The binder covers a mostly helical face of an archaeal UPF0033 domain-containing protein, along with neighbouring strands and loops. This surface mixes exposed hydrophobic side chains with acidic and basic patches. All structures and outcomes here are computed, with binding predicted from a model's score for the interface and never measured.

Target: MIEERKISRTLDLLGFFCPIPIHETRGAISSLEEGGILEVICDDPETLRDIPLLCKRMGIELLEISENSGEYVFFIRNTSDNRLKGAGEDE

Starting antibody Fv: VH: EVQLVQSGGGLVQPGRSLRLSCTASGFDFSSQAISWVRQAPGKGLEWVGFIGNKKRGYTTEYAASVKGRFTISRDDSKSIAYLQMNSLKTEDTAVYYCTRLDEFRYYWGQGTLVTVSS VL: DVVMTQSPLSLPVTPGEPASISCRSSQSVLNFLGDDLLDWYLQKPGQSPQLLIYLASDLESGVPDRFSGSGSGTDFTLKISRVEAEDVGVYYCMQSLSYFHVTFGPGTKVDIK

Here is the predicted structure of the unmutated complex.
């Protein structure tokens, strides 16, 4: 059975352009519980690059990007284990 | 599988027009901006312009070398981007590529040769 | 526009030897997150450009680890630790700070001596 994803918080960022979606996503992740999942809804195509870059820089897990008719939904898991990545994992 | 399949090239005389097509599959075309890049024979890559998606109002931008002569458009129902080239000059002779971004990577069509010669 | 330059423009190489290509941008290609939005492409004869390195230093999947990228801001370097015959082609750096409006270096043609 496929386990349903429990969403801790949803950000509706439709109509916003860079850098606002990234700034809001970073802020929301900072307040999320360990292992919590953030759902981010965007329609700026720059987010298709910028959200994954944010996740890579923060060392957090990007679970999925869903694209549909000019809307993008990102599912991001907050993991505290990202600090176990060594200093040699420069981006 | 993401694909960008191009068509519409050929030999044309200076001052004439030609339309290139870029047909997309394997992704949600309507969500994406599409760029055009060209390469003259034996020369480097030159950005030509782009067209945004519907949410961005289908905005376009062009390189100075083609502005006023080239028009980029799209038909989201058919998943096709177009490059309309008017008032063609011999310096427009090039292989034309359509491109799109996927995360950190640009996908490129196979290229279409346009030759502008008397 | 962000103007990209490359040095050298032509690089004859001997197989098995190292090669190095420089790229410079007219303005910083760092985004506000501190990522260098600088890619390296190889165009082999008769082919479309293929990605080698993104974010200045990250290898694309399937690219041999003899390729490496370094630098930040405005100055970047592509290195090939041991050139192989299949590495022949033209190498381009590309900036993508504005996602929709990319610019390319003039290319470095790598040929076997």
């Amino acid at each position: 059975m496929i386990e349903e994803r429990k969403i801790s918080r949803t950000l509706d960022l439709l109509g916003f352009f860079c850098p606002i979606p990234i700034h809001e996503t970073r802020g929301a992740i900072s307040s999320l519980e360990e292992g919590g999942i953030l759902e981010v809804i965007c329609d700026d195509p720059e987010t298709l690059r910028d959200i994954p870059l944010l996740c890579k820089r923060m060392g957090i897990e990007l679970l999925e990007i869903s694209e549909n008719s000019g809307e993008y939904v990102f599912f991001i898991r907050n993991t505290s284990d990202n600090r176990l990545k060594g200093a040699g994992e420069d981006e | 599988e993401v694909q960008l399949v191009q068509s519409g090239g050929g030999l044309v005389q200076p001052g004439r027009s030609l339309r290139l097509s870029c047909t997309a599959s394997g992704f949600d075309f309507s969500s994406q901006a599409i760029s055009w890049v060209r390469q003259a024979p034996g020369k480097g890559l030159e950005w030509v312009g782009f067209i945004g998606n519907k949410k961005r109002g289908y905005t376009t931008e062009y390189a100075a070398s083609v502005k006023g002569r080239f028009t980029i458009s799209r038909d989201d129902s058919k998943s096709i981007a177009y490059l309309q080239m008017n008032s063609l000059k011999t310096e427009d002779t090039a292989v034309y590529y359509c491109t799109r971004l996927d995360e950190f990577r640009y996908y490129w069509g196979q290229g279409t040769l346009v030759t502008v010669s008397s | 526009d962000v103007v990209m330059t490359q040095s050298p423009l032509s690089l004859p190489v001997t197989p098995g030897e190292p090669a190095s290509i420089s790229c410079r941008s007219s303005q910083s290609v760092l985004n506000f997150l501190g990522d260098d939005l600088l890619d390296w492409y190889l165009q082999k004869p008769g082919q479309s450009p293929q990605l080698l390195i993104y974010l200045a230093s990250d290898l694309e999947s399937g690219v041999p680890d003899r390729f490496s990228g370094s630098g930040s801001g405005t100055d970047f370097t592509l290195k090939i630790s041991r050139v192989e015959a299949e590495d022949v082609g033209v190498y381009y750096c590309m900036q993508s700070l504005s996602y929709f409006h990319v610019t390319f270096g003039p290319g470095t043609k790598v040929d076997i001596k």

Numbering is sequential along each chain. Antibody residues are marked heavy-chain or light-chain, and their contact partners belong to the target. Each variant is compared with the template, the best design so far.

The first variant is heavy-chain S31->P + light-chain D58->P. The serine hydrogen-bonds to target G70 and Y72 and packs against Y72, while the aspartate forms a salt bridge with K56. The pair ranks worse, and no reliable pose emerges. Proline lacks a hydroxyl, a backbone NH and a charge, so either substitution could be responsible.

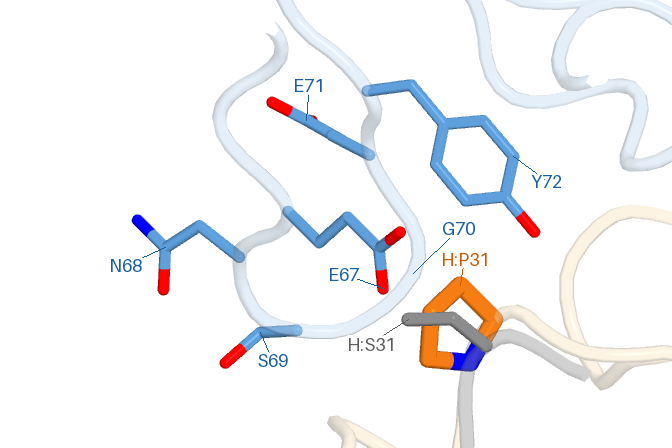
Heavy-chain S31->P beside target E67 to Y72, with the old side chain gray, the new one orange and target residues blue. Dashes in these pictures mark polar contacts in a single prediction; the description keeps to bonds found in a majority of the models.

Light-chain F32->I alters a ring resting on target P19 and I22. The ranking is about the same. Isoleucine retains only P19, suggesting that a smaller hydrophobic group suffices here.

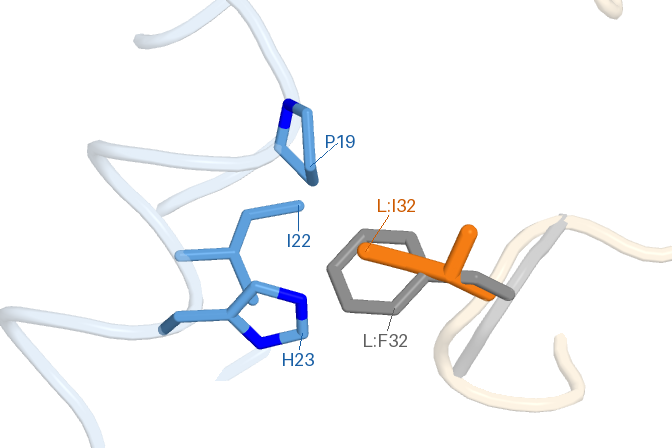
Light-chain F32->I with target P19, I22 and H23.

Light-chain L37->M replaces a leucine that only grazes target R49 and L53. The score hardly moves. Methionine packs against both, but the added contact brings no evident benefit and is not kept.

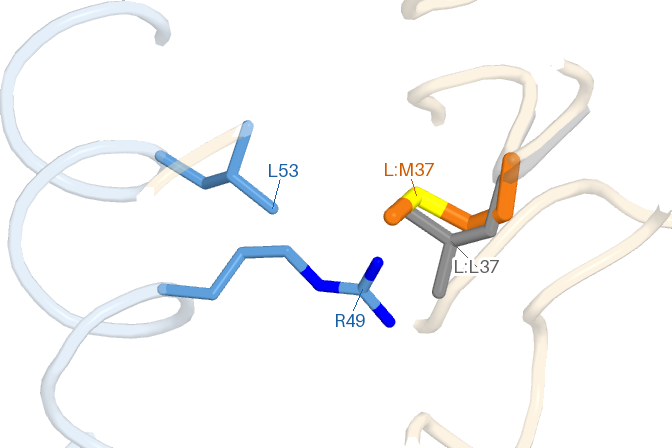
Light-chain L37->M with target R49 and L53.

In light-chain L55->V + S96->G, the leucine covers target L53 and K56, and the serine hydrogen-bonds to R49 through both backbone and side chain. This variant ranks level with the template. Valine keeps L53 and glycine keeps the backbone bond, so the K56 packing and the serine hydroxyl appear dispensable.

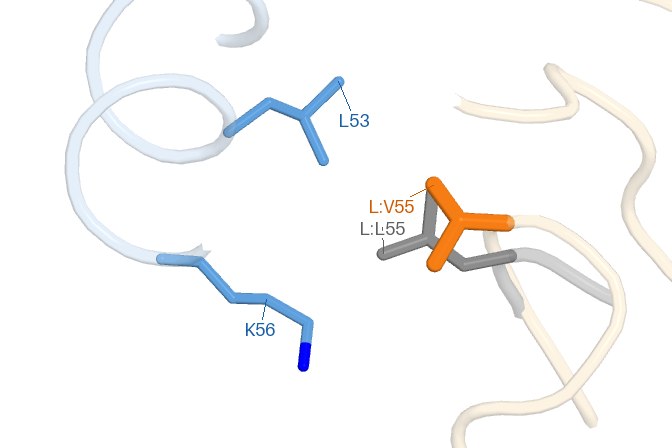
Light-chain L55->V with target L53 and K56.

Heavy-chain S31->E + light-chain L97->S changes the serine bonded to target G70 and Y72 and a leucine that brushes R49. The result is inferior by the score, with no dependable pose. Glutamate may be too long for the serine's site, or repelled by nearby target E67, though its effect is not isolated.

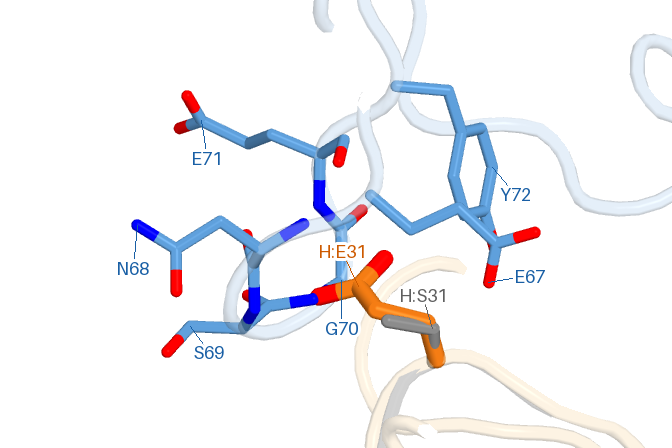
Heavy-chain S31->E, overlaid on the template's pose, with target E67 to Y72.

Next comes heavy-chain K55->R + D102->F + E103->M. The lysine pairs with target D43 and E71, the aspartate has no steady partner, and the glutamate lies against I65. The variant ranks better and becomes the template. Arginine retains the D43 salt bridge, phenylalanine packs on I65, and methionine reaches P52 and I65 while forming a backbone-to-backbone hydrogen bond with L48. Replacing two acids with nonpolar groups plausibly suits this hydrophobic patch, although the three substitutions share the credit.

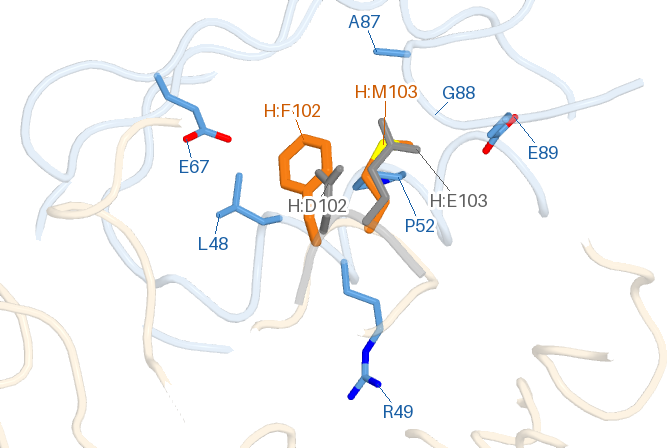
Heavy-chain E103->M and D102->F near target L48, R49, P52 and E67.

Light-chain N31->H replaces an asparagine at the fringe of target L53. It proves superior by the score and is carried forward. Histidine hydrogen-bonds to D50 and packs on L53, and its polar ring probably succeeds by serving both neighbours at once. Light-chain D35 also gains a salt bridge to K56, while light-chain S96 loses its side-chain bond to R49.

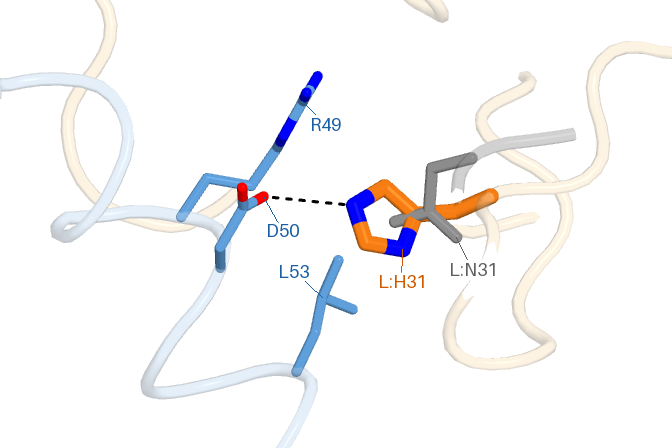
Light-chain N31->H with target R49, D50 and L53.

In heavy-chain Q32->H + L101->Q, the glutamine hydrogen-bonds to target E67, and the leucine by now lacks a steady contact. The pair ranks better, and both substitutions join the template. Histidine keeps the E67 bond and adds packing there, while the new glutamine just skims R49. Heavy-chain S31 trades its Y72 packing for a bond to the S69 backbone. The histidine is the more visible explanation, but it is not tested alone.

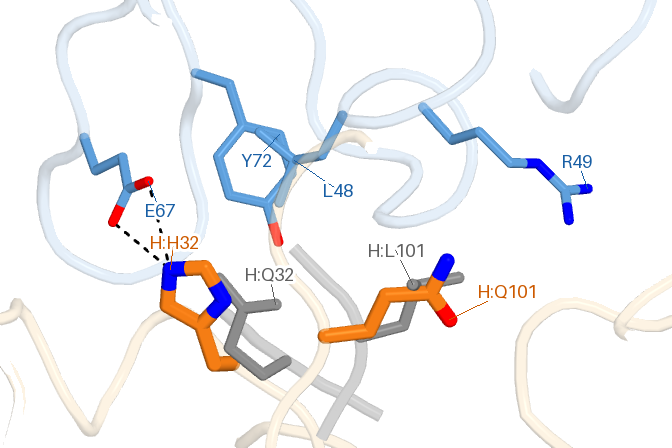
Heavy-chain Q32->H and L101->Q with target L48, R49, E67 and Y72.

Light-chain L33->H + S96->N changes a leucine nestled among target I22, L53 and L54, plus the serine whose backbone bonds to R49. The ranking is far worse. Histidine gains a hydrogen bond to R26 but loses L53, and the salt bridge from light-chain D35 to K56 disappears. Asparagine preserves the R49 bond, so a polar ring in a hydrophobic site is the likelier cause.

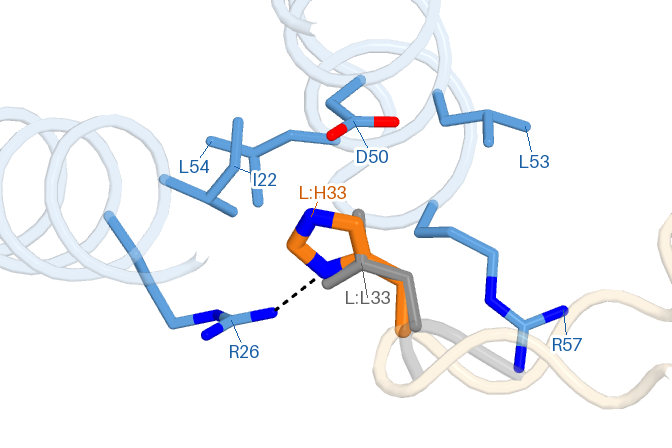
Light-chain L33->H among target I22, R26, D50, L53, L54 and R57.

Heavy-chain Y107->K + light-chain F100->L involves a tyrosine without a steady partner and a phenylalanine lying on target P45. This variant ranks better and takes over as the template. Neither new residue holds a steady contact. Elsewhere, the backbone bond from heavy-chain M103 to L48, which had lapsed, returns, and heavy-chain F104 loses packing on R49. The contacts do not clearly explain the gain.

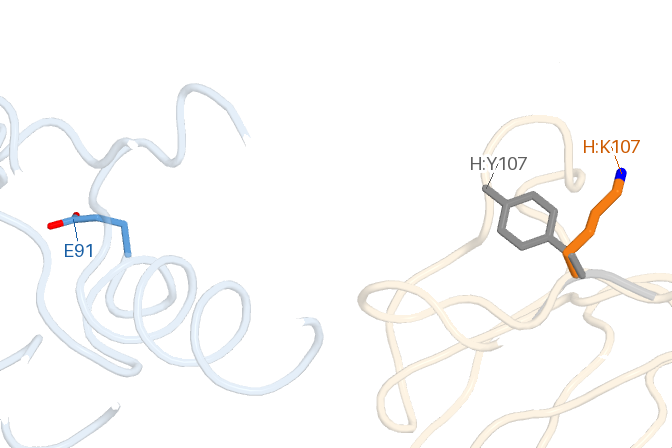
Heavy-chain Y107->K with target E91.

Heavy-chain R105->I + light-chain E60->Y replaces two charged residues, neither in steady contact with the target. By the score it is far inferior. The replacements make no steady contact either, but heavy-chain S31 loses its S69 bond and heavy-chain R55 its packing on G70 and E71. An indirect effect on loop shape or chain pairing is possible.

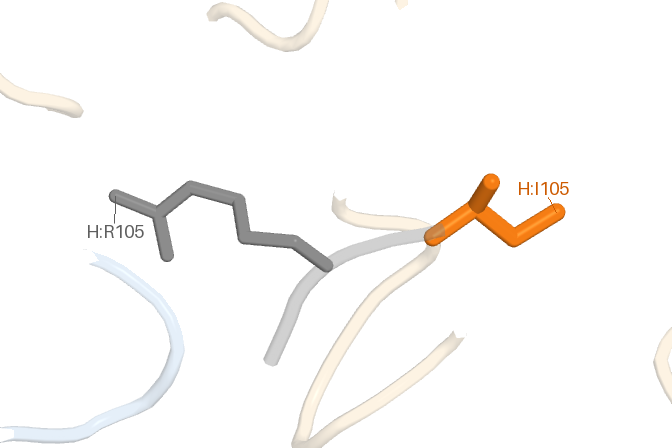
Heavy-chain R105->I, with no target residue near enough to be drawn.

In heavy-chain S31->D + light-chain D58->W, the serine bonds to target S69, G70 and Y72, and the aspartate pairs with K56. The variant ranks far worse. The new aspartate loses the S69 bond and sits close to the like-charged E67, while tryptophan offers K56 only packing. Repulsion and the lost salt bridge may both contribute.

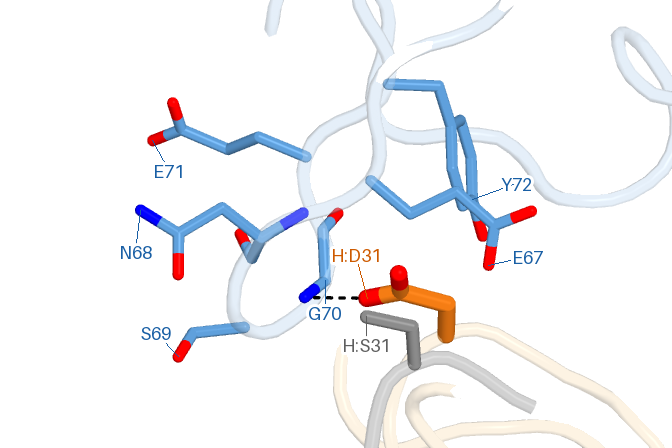
Heavy-chain S31->D with target E67 to Y72.

Heavy-chain S31->H + light-chain F32->W + light-chain L33->K alters that same serine, the ring on target P19 and I22, and the leucine among I22, L53 and L54. It falls far below the template, and the model cannot place it with confidence. Crowding by the larger rings or a charge in the leucine's hydrophobic site could each account for this.

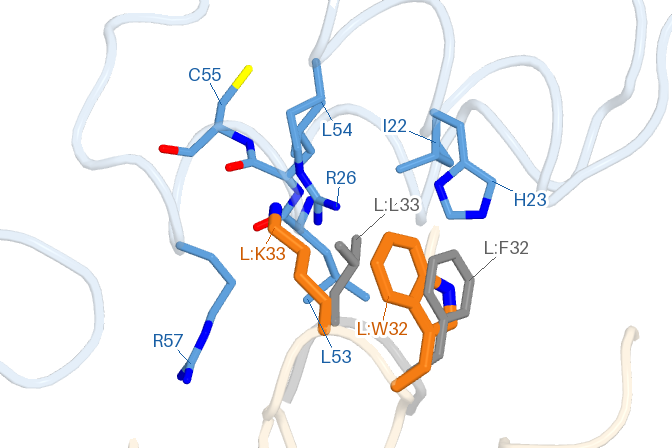
Light-chain L33->K and F32->W, overlaid on the template's pose, near target I22, R26, L53, L54 and R57.

Heavy-chain F104->I + light-chain L97->Q exchanges a ring spanning target P52 and L53 and a leucine marginally touching R49. The pair ranks worse. Glutamine remains marginal, but isoleucine reaches only L53. Heavy-chain F102 also loses I65 and heavy-chain M103 its L48 bond, suggesting that the ring helps seat the whole of CDR-H3.

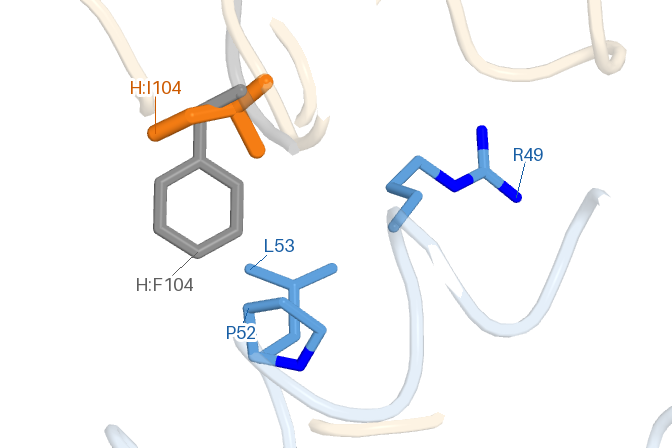
Heavy-chain F104->I with target R49, P52 and L53.

Heavy-chain R56->Q shortens a side chain lying across target F17 and P45. This single substitution is inferior by the score. Glutamine keeps P45 but loses F17. Arginine's reach probably matters, and its charge may too, with target D43 and D44 close by.

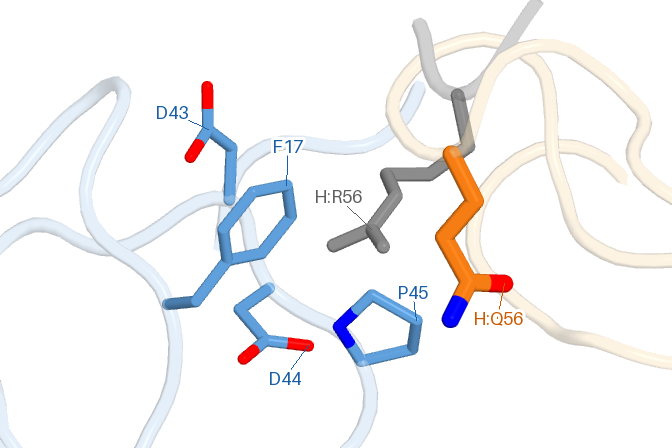
Heavy-chain R56->Q with target F17, D43, D44 and P45.

In light-chain S96->G + Y99->Q, the serine's backbone bonds to target R49 and the tyrosine rests on P45 and E46. The ranking is essentially unchanged, so the template stays. Glycine again keeps the R49 bond, while glutamine hydrogen-bonds to the P45 and E46 backbone and packs on E46 and R49. These contacts seem to compensate for the missing ring.

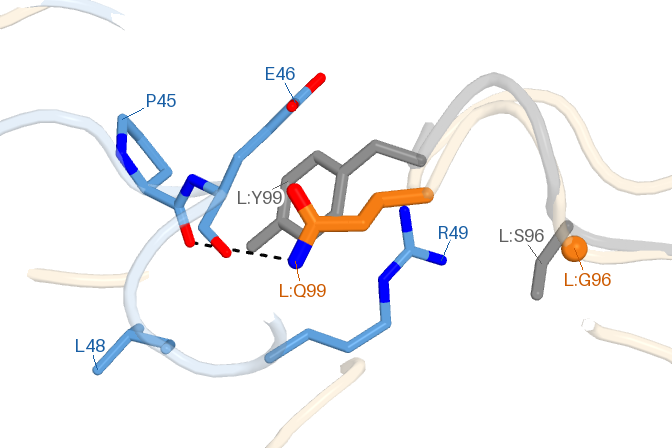
Light-chain Y99->Q and S96->G with target P45, E46, L48 and R49.

Heavy-chain R55->W + M103->I + F104->A changes the arginine now paired with both target D43 and E71, the methionine contacting L48, P52 and I65, and the ring on P52 and L53. It ranks far worse. Tryptophan packs on S69 and G70 without salt bridges, isoleucine keeps the packing but not the L48 bond, and alanine has no steady contact. Any of these losses could matter.

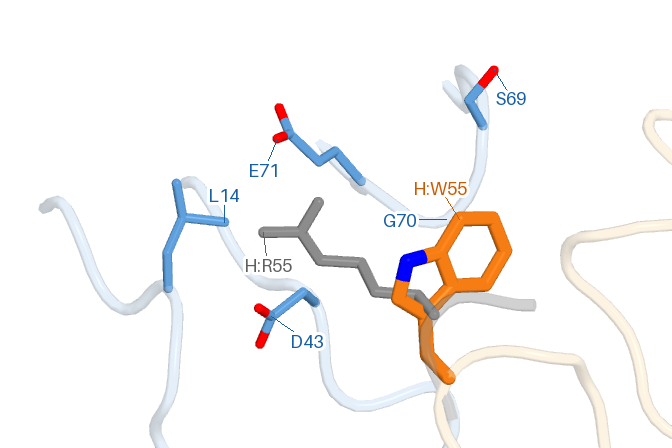
Heavy-chain R55->W with target L14, D43, S69, G70 and E71.

Heavy-chain S31->Q + heavy-chain F104->Q + light-chain L37->D replaces the serine bonded to target S69, G70 and Y72, the ring on P52 and L53, and a leucine now packed against R49. The variant is far inferior by the score and yields no trustworthy pose. Making two hydrophobic contacts polar while enlarging the serine may disturb too much of the interface.

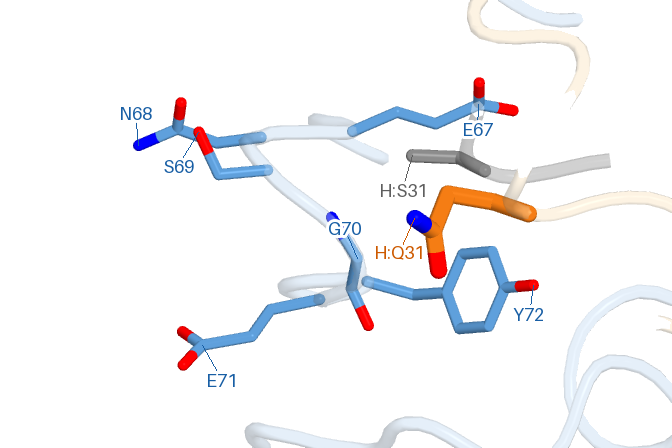
Heavy-chain S31->Q with target E67 to Y72.

The best design overall carries heavy-chain Q32->H + K55->R + L101->Q + D102->F + E103->M + Y107->K and light-chain N31->H + F100->L. It ranks far better than the start, and its predicted interface is confident.

Final Fv: VH: EVQLVQSGGGLVQPGRSLRLSCTASGFDFSSHAISWVRQAPGKGLEWVGFIGNKRRGYTTEYAASVKGRFTISRDDSKSIAYLQMNSLKTEDTAVYYCTRQFMFRYKWGQGTLVTVSS VL: DVVMTQSPLSLPVTPGEPASISCRSSQSVLHFLGDDLLDWYLQKPGQSPQLLIYLASDLESGVPDRFSGSGSGTDFTLKISRVEAEDVGVYYCMQSLSYLHVTFGPGTKVDIK

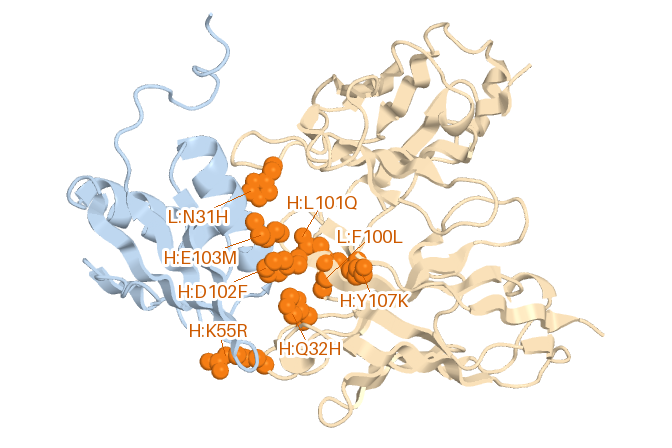
The final complex, with the target pale blue, the binder pale orange and side chains that differ from the start shown as orange spheres.

Against this target, the predictions favor nonpolar cover for the hydrophobic surface. Heavy-chain F102, M103 and F104 lie over target P52, L53 and I65, and light-chain L33 sits among I22, L53 and L54. Neutral rings that can hydrogen-bond suit the neighbouring acids, with light-chain H31 at D50 and heavy-chain H32 at E67. Long basic side chains suit the acidic loop region, where heavy-chain R55 pairs with D43 and E71 and heavy-chain R56 reaches F17 and P45. Light-chain D35 and D58 supply the opposite charge for target K56 and R57. At heavy-chain 31, the predictions favor a small serine bonded to S69, G70 and Y72, since every variant replacing it ranks lower, though always with other substitutions present.

Light-chain 32, 37, 55, 96 and 99 tolerate some substitutions without a predicted gain. The changes to avoid are an acid at heavy-chain 31, a polar or charged group at light-chain 33, loss of the ring at heavy-chain 104 and loss of the salt bridges, all inferred from combined variants. Shortening heavy-chain R56 to glutamine is unfavorable on its own. Even replacing the charged pair heavy-chain R105 and light-chain E60, which make no steady target contact, can weaken predicted binding sharply.